# Designing a nanobody against Cro

The target is Cro, a DNA-binding transcriptional regulator. Its binding site here is a largely helical surface that offers both charged and hydrophobic side chains.

Target sequence: MKTQDAIDYFKTKAALAKAFTPPLTRGAITHWANDGHLPRGRAFELQLITKGKLKVDLSVYETEHPKTAA

Starting nanobody: QVQLVESGGGLVQAGGSLRLSCAASGFTSSRRLVHWYRQAPGKEREWVAAIFVDRPNTHYADSVKGRFTISRDNAKNTVYLQMNSLKPEDTAVYYCNVEEFTGGPYDGDYWGQGTQVTVSA

Backbone model:
Amino acid sequence: MKTQDAIDYFKTKAALAKAFTPPLTRGAITHWANDGHLPRGRAFELQLITKGKLKVDLSVYETEHPKTAA
Amino acid sequence: QVQLVESGGGLVQAGGSLRLSCAASGFTSSRRLVHWYRQAPGKEREWVAAIFVDRPNTHYADSVKGRFTISRDNAKNTVYLQMNSLKPEDTAVYYCNVEEFTGGPYDGDYWGQGTQVTVSA
């Protein structure tokens, strides 16, 4: 989920931050804006909150390094 | 300290069933999203399913819908993946992955060691 798409849906960073339970801060949203995408778990949370109007896109996470299986 | 231990992997014939377990300990947050991933030899790691530990919501990859069921037992801090109607294509190392919601901009991200599932024709 692109951070800008989530901001556009809620109109402001502040409104997006308040959509979570418990609420996050605008500062947290600014970090995500710098990254270009939400953390995976927050993307799933927003998909539920918006009843699927914002959708998870797992392709943005394909380049992340998973932990070793050790 | 966070620990994740997968179990329940093994060798099974096509059409058979297995149940994977992911036992978790050491988390300080009541809000987590638990994923199953799998990785077959020579392939990219593939997302399989996810469940919130504090909500009834579940999510599945199209390739496993109707065959796999993710569930939880919060009293045991354990998430399960029931795998039915197994196919040779399901052969992979299955990984438990936990995202812990921290209240900050970034969540915890923890992986288990993996459990091998082998489905023979």
């Amino acid at each position: 989920m692109k951070t800008q798409d989530a901001i556009d849906y809620f109109k402001t960073k502040a409104a997006l931050a308040k959509a979570f339970t418990p609420p996050l801060t605008r500062g947290a949203i600014t970090h995500w804006a710098n990254d270009g995408h939400l953390p995976r778990g927050r993307a799933f949370e927003l998909q539920l909150i918006t009843k699927g109007k914002l959708k998870v896109d797992l392709s943005v996470y394909e380049t992340e390094h998973p932990k070793t299986a050790a | 300290q966070v620990q994740l231990v997968e179990s329940g992997g093994g060798l099974v014939q096509a059409g058979g069933s297995l149940r994977l377990s992911c036992a978790a300990s050491g988390f300080t947050s009541s809000r987590r999203l638990v994923h199953w991933y799998r990785q077959a030899p020579g392939k990219e790691r593939e997302w399989v399913a996810a469940i919130f530990v504090d909500r009834p919501n579940t999510h599945y990859a199209d390739s496993v819908k109707g065959r796999f069921t993710i569930s939880r037992d919060n009293a045991k801090n354990t998430v399960y993946l029931q795998m039915n109607s197994l196919k040779p294509e399901d052969t992979a190392v299955y990984y438990c992955n936990v995202e812990e919601f921290t209240g900050g901009p970034y969540d915890g991200d923890y992986w288990g060691q993996g459990t091998q599932v082998t489905v023979s024709a």

Residues are numbered sequentially along each chain, not by an antibody scheme. On the target, F44 and L48 form a hydrophobic patch beside the charged R40, R42 and E45, with H31, W32 and D35 on another helix. All structures and binding effects here are computed estimates that experiments would have to confirm.

Every change is in the binder. Each mutant is built on, and compared with, the best design so far, called the parent sequence.

## 1. F101L

F101, in CDR3, packs against target G41 and R42. The predicted affinity of F101L is lower than that of the parent sequence. Leucine reaches only R42, and binder Y106 loses its hold on target D35. The flat ring may help seat the whole loop.

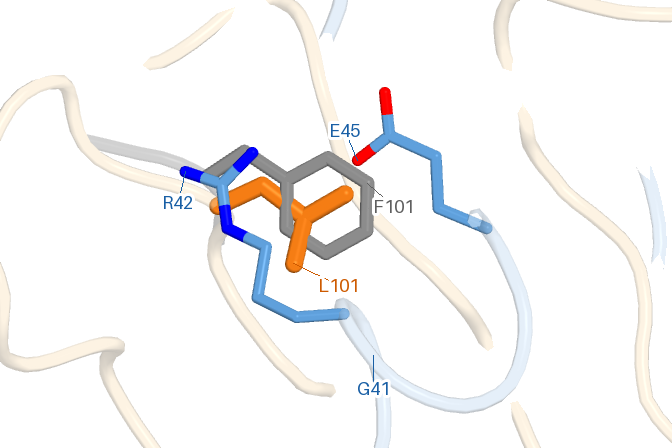
F101L near target G41, R42 and E45, with the old side chain in gray, the new one in orange and target residues in blue. In every panel, a dashed line is a polar contact in that particular model; some don't hold up in repeat predictions, and the text doesn't count them.

## 2. H35E+N57V

Binder H35, in CDR1, rests on target F44, and N57, in CDR2, on target L48. The models suggest that H35E+N57V may make the binder less potent. No reliable pose emerges. A carboxylate could be unwelcome against the target's phenyl ring, but the two changes cannot be separated.

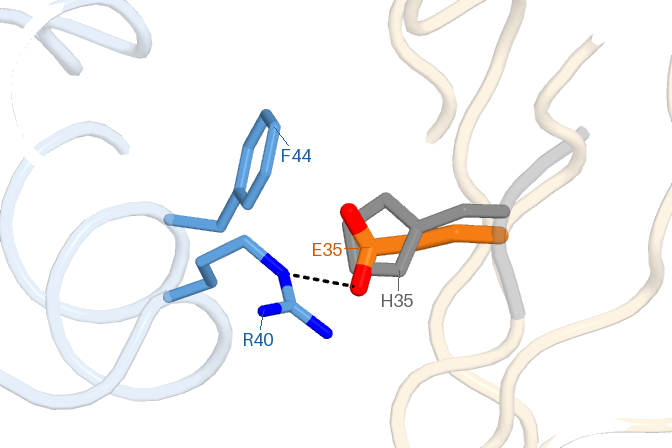
H35E beside target R40 and F44.

## 3. D109Y

D109, in CDR3, forms a salt bridge with target R40. With D109Y, computed binding comes out weaker. Tyrosine only grazes R40, while binder H35 and Y37 make new contacts with that arginine and binder F52 leaves target L48. The bulky ring may disturb the fit around R40.

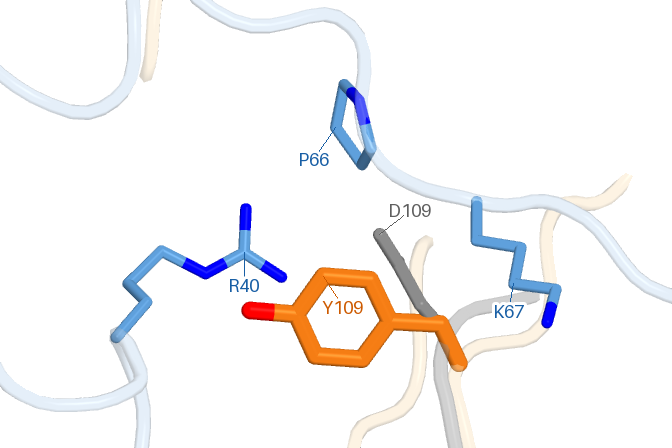
D109Y with target R40, P66 and K67.

## 4. F52L

F52, in CDR2, lies against target F44 and L48. Predicted affinity is far lower for F52L, and the complex cannot be modelled with confidence. Leucine is hydrophobic too, so the patch probably needs the size or flat face of an aromatic ring.

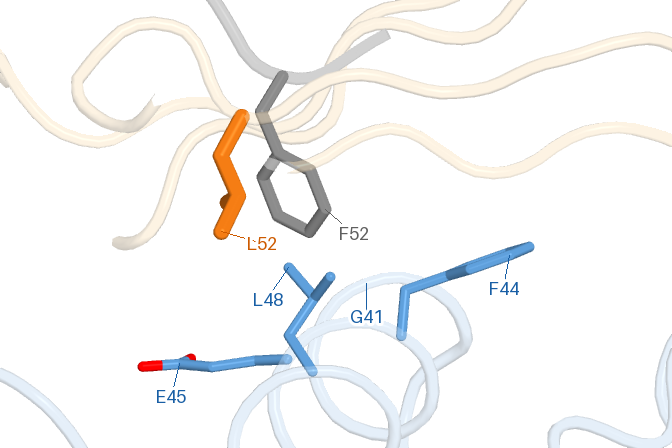
F52L facing target G41, F44, E45 and L48.

## 5. F52W

The same F52, on target F44 and L48, now becomes tryptophan. F52W is expected to make the binder more potent and becomes the parent sequence. The indole keeps both contacts and reaches target E45, while binder H59 gains target L48. Broader coverage of the patch seems to outweigh the salt bridges lost from binder R55 to target E45 and binder E99 to target R40.

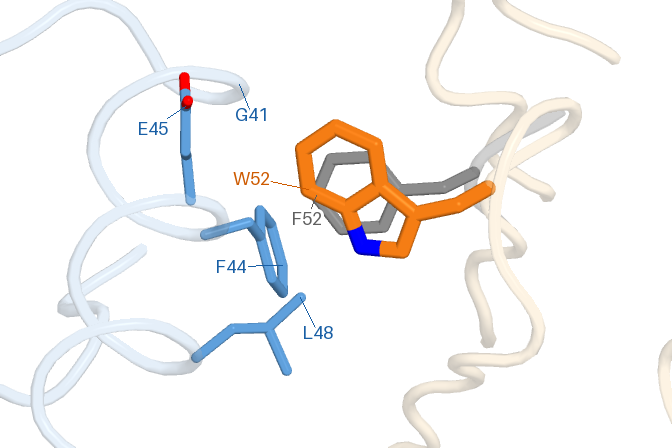
F52W facing target G41, F44, E45 and L48.

## 6. P105H

P105, in CDR3, packs on target A28 and H31, and its backbone hydrogen-bonds to target W32. With P105H, modelled binding is weaker. Histidine gives up these contacts and merely brushes target R42, while binder Y106 loses target H31 and its hydrogen bond to target D35. Proline's rigid ring probably shapes the loop to fit this helix.

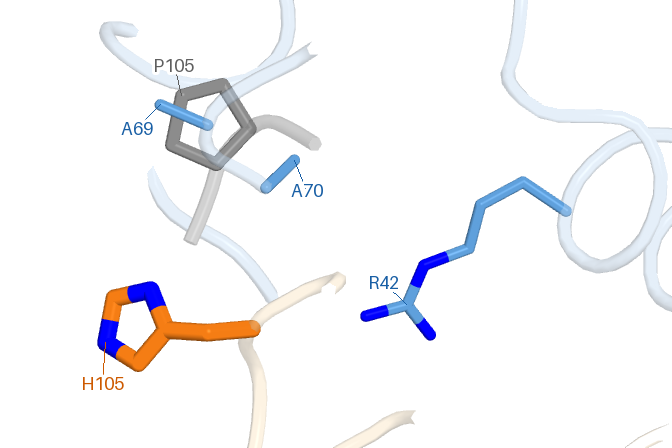
P105H with target R42, A69 and A70, the old binder laid onto the new pose.

## 7. N97H

N97, in CDR3, hydrogen-bonds to target R40. The computed affinity of N97H is far below that of the parent sequence. Histidine hardly reaches R40, and binder D109 loses its salt bridge to it. A compact amide likely accepts the arginine's hydrogen bond where a larger side chain cannot.

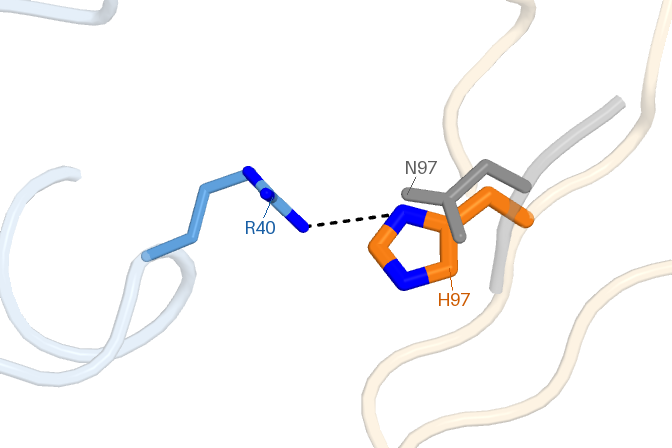
N97H beside target R40.

## 8. H35D+N57Y

Binder H35 contacts target F44, and binder N57 contacts target L48. H35D+N57Y is predicted to leave the binder far less potent, and no dependable pose is found. As in mutant 2, an acid replaces the ring next to F44, which may be unfavorable, but the change at 57 could equally be responsible.

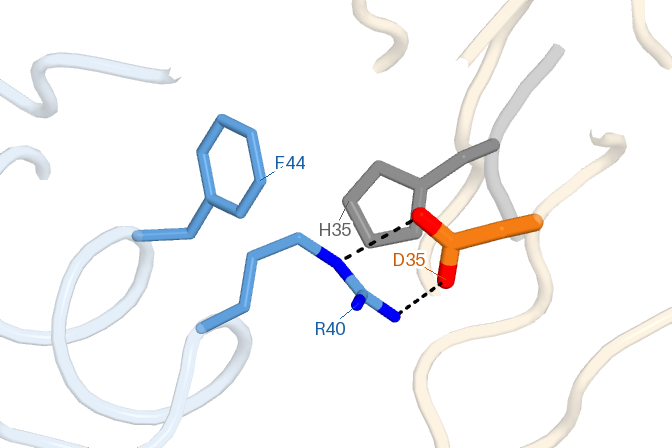
H35D beside target R40 and F44.

## 9. Y106W

Y106, in CDR3, packs on target H31 and D35 and hydrogen-bonds to the latter. With Y106W, predicted binding comes out weaker. Tryptophan keeps H31 but loses D35, presumably because it lacks a well-placed hydroxyl for the carboxylate.

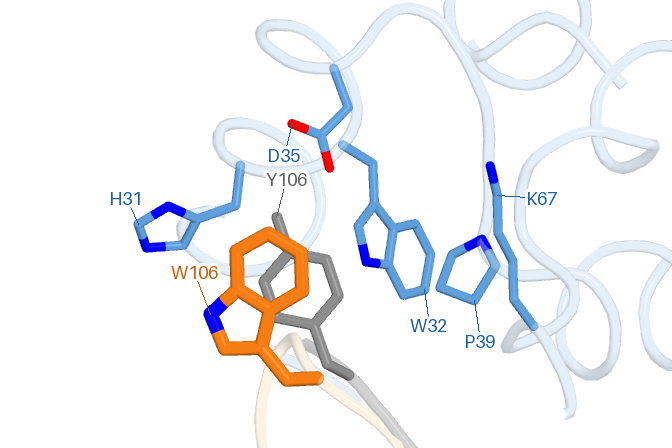
Y106W among target H31, W32, D35 and P39.

## 10. H59F

H59, in CDR2, touches target F44 and L48 in the parent sequence. Modelled affinity is lower for H59F. Phenylalanine packs on the same residues, and binder E99 even regains its salt bridge to target R40. The contacts do not explain this result.

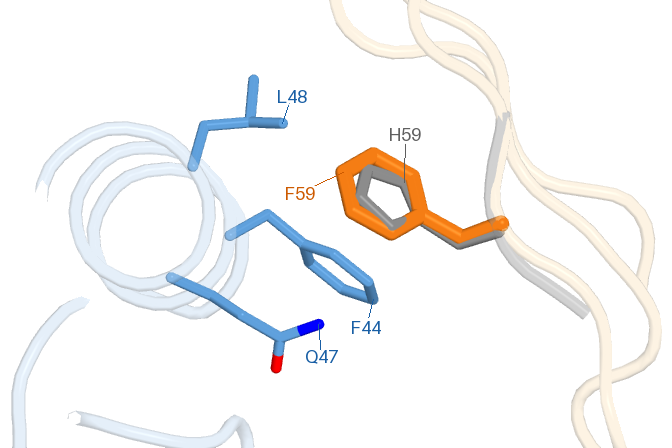
H59F next to target F44, Q47 and L48.

## 11. R31K

Binder R31, in CDR1, hydrogen-bonds to the backbone of target T21 and pairs with target E45, but also lies near the positive target R42. R31K is predicted to make the binder more potent and is carried forward. Lysine has the same contacts, including the like-charge approach, so they leave the gain unexplained. Its smaller charged tip may simply fit better.

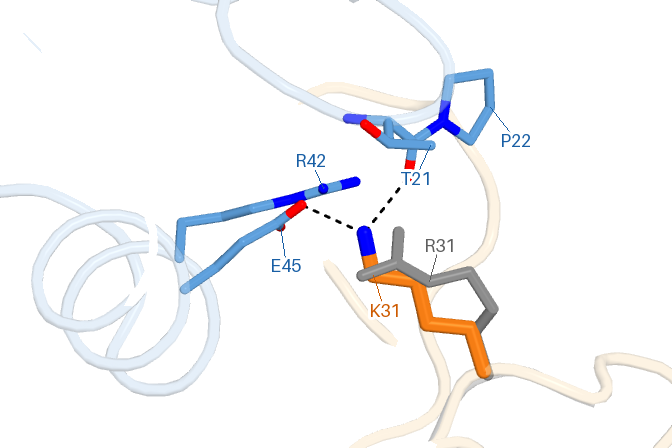
R31K among target T21, P22, R42 and E45.

## 12. D109Y

This change returns on a parent sequence carrying F52W+R31K, where D109 still pairs with target R40. With D109Y, computed binding is again weaker. This time tyrosine packs on target R40 and P66, and binder H35 hydrogen-bonds to R40. Extra packing apparently does not make a large ring suitable here.

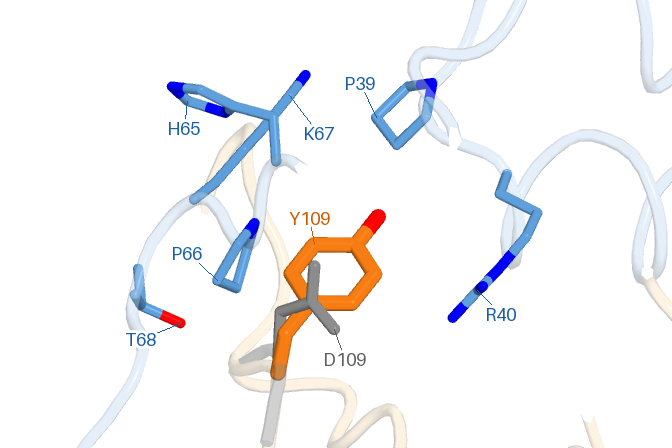
D109Y with target R40, H65, P66 and K67.

## 13. Y106R

Binder Y106 supplies packing on target H31 and D35 and a hydrogen bond to D35. Predicted affinity is lower for Y106R. Arginine forms a salt bridge with D35 but loses the packing. Together with Y106W, this suggests that the position needs both a ring and a correctly placed hydrogen-bond donor.

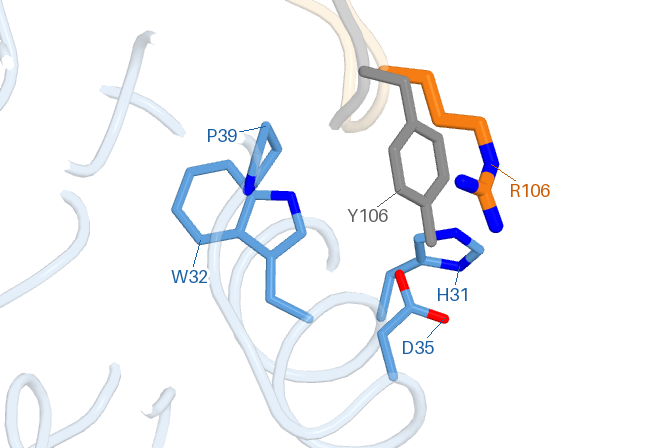
Y106R among target H31, W32, D35 and P39.

## 14. R55K

R55, in CDR2, makes only glancing contact with target L48 in the parent sequence. R55K is expected to leave the binder about equally potent, and it is not adopted. Lysine touches L48 just as lightly, so exchanging one positive side chain for another probably alters little.

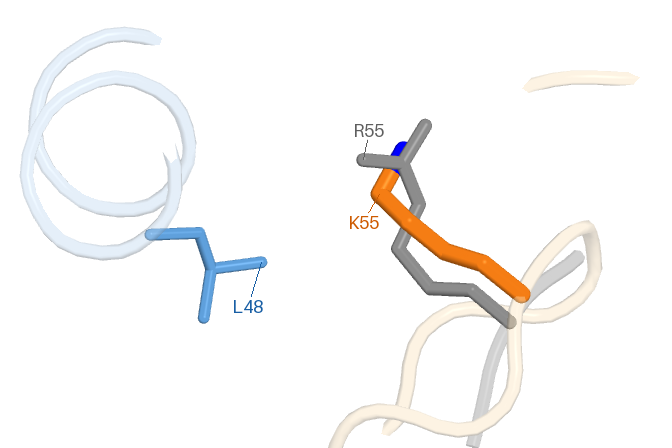
R55K near target L48.

## 15. F101Y+P105R

Binder F101 packs on target G41 and R42, while P105 sits against target A28, H31 and W32. With F101Y+P105R, modelled binding comes out weaker.

The pose shifts. Y101 packs on target P39 and R42 and hydrogen-bonds to the backbone of target G41, but R105 scarcely touches R42. Binder H35 and W52 both leave target F44. Losing the proline is a plausible cause, given P105H, although F101Y may contribute.

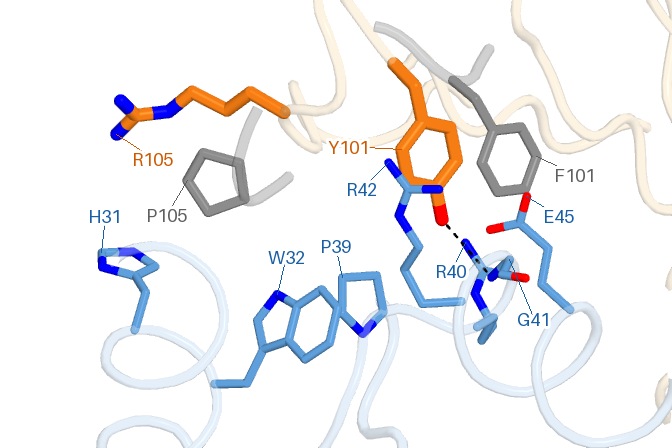
F101Y+P105R with target H31, W32, P39, G41 and R42.

## 16. G103P+D109N

G103, in CDR3, lightly touches target L24 and R42, and binder D109 forms its salt bridge with target R40. Predicted affinity is higher for G103P+D109N, which becomes the parent sequence.

P103 only brushes L24 and N109 only brushes R40, but binder T102 gains a backbone hydrogen bond to R42. Proline may stiffen the loop in a useful shape, while asparagine keeps aspartate's small size. Neither change can be credited alone, though the salt bridge is dispensable in this combination.

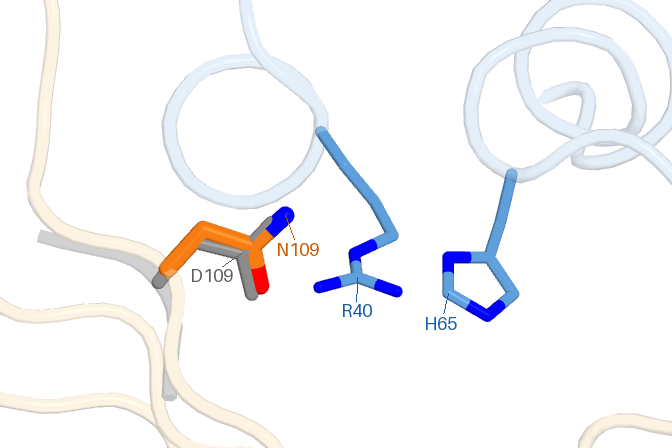
D109N near target R40 and H65.

## 17. N97R

Binder N97 still hydrogen-bonds to target R40. N97R is predicted to make the binder far less potent. The new arginine pairs with target E64 instead, and binder Y37 and E99 lose their packing on R40, with E99 also losing its salt bridge. As with N97H, a larger side chain seems to disrupt the network around R40, perhaps worsened here by charge repulsion.

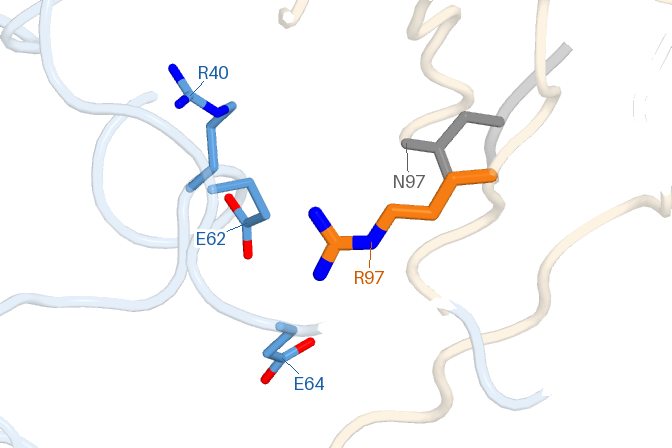
N97R with target R40, E62 and E64.

## 18. W52E

Binder W52 covers target F44, E45 and L48. With W52E, computed binding comes out far weaker. Glutamate loses that packing and puts a negative charge near E45, while binder K31 loses its salt bridge to the same residue. Missing aromatic surface and repulsion probably both contribute.

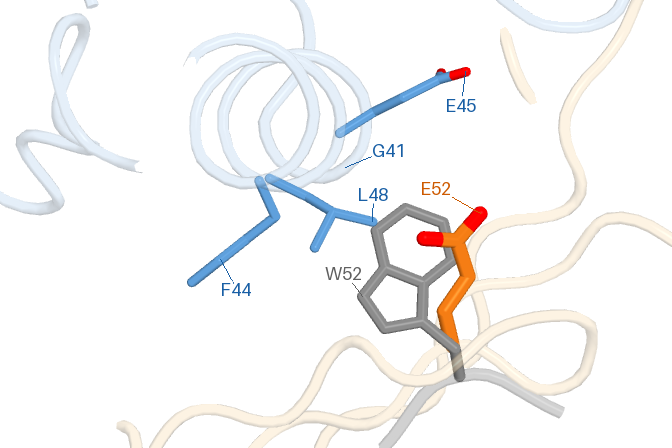
W52E facing target G41, F44, E45 and L48.

## 19. G104L

G104, in CDR3, just brushes target L24 and R42. Predicted affinity is lower for G104L. Leucine makes only faint contact with R42, and although binder P105 gains packing on target W32, binder Y106 lets go of target D35. Glycine may permit a turn that positions that tyrosine.

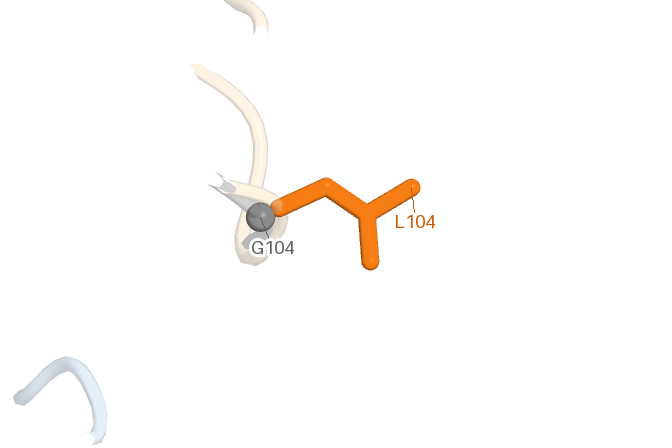
Close-up of G104L, with no target residue near enough to be drawn.

## The best design

The best design is mutant 16, which carries R31K+F52W+G103P+D109N. It is predicted to bind far better than the starting nanobody, and its interface is modelled with confidence.

Final sequence: QVQLVESGGGLVQAGGSLRLSCAASGFTSSKRLVHWYRQAPGKEREWVAAIWVDRPNTHYADSVKGRFTISRDNAKNTVYLQMNSLKPEDTAVYYCNVEEFTPGPYDGNYWGQGTQVTVSA

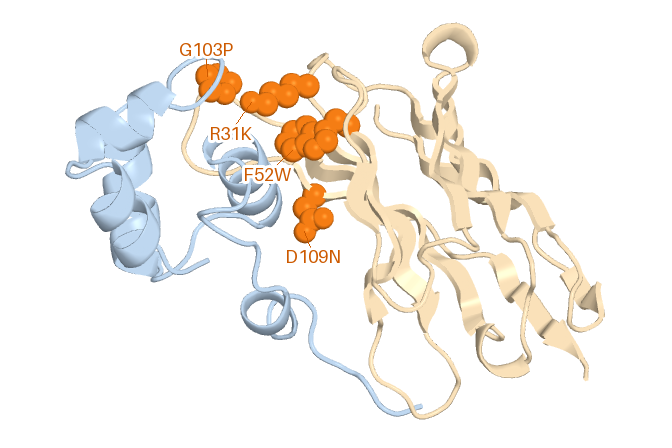
The final complex, with the target in pale blue, the binder in pale orange and the side chains that differ from the start as orange spheres.

## What Cro wants from a binder

Over target F44 and L48, the predictions favor a large aromatic at binder position 52, with tryptophan the best of those tried. Binder L33, H35, W47, N57 and H59 complete this contact. Histidine is preferred to phenylalanine at 59, and H35 and N57 are best retained, although they are only changed together.

Around target R40, the models favor the small, neutral N97, supported by binder Y37 and E99. Position 109 does better with aspartate than tyrosine, and accepts asparagine alongside P103. Near target E45, lysine is preferred to arginine at binder position 31.

In the rest of CDR3, the predictions favor F101 against target G41 and R42, glycine at 104, proline at 105 against target A28 and H31, and tyrosine at 106 to pack on target H31 and hydrogen-bond to target D35. Binder D107 supplies a salt bridge to target R42.

They disfavor leucine or an acid at binder position 52, larger side chains at 97, bulk at 104, 105 or 109, and new salt bridges that come at the cost of existing packing.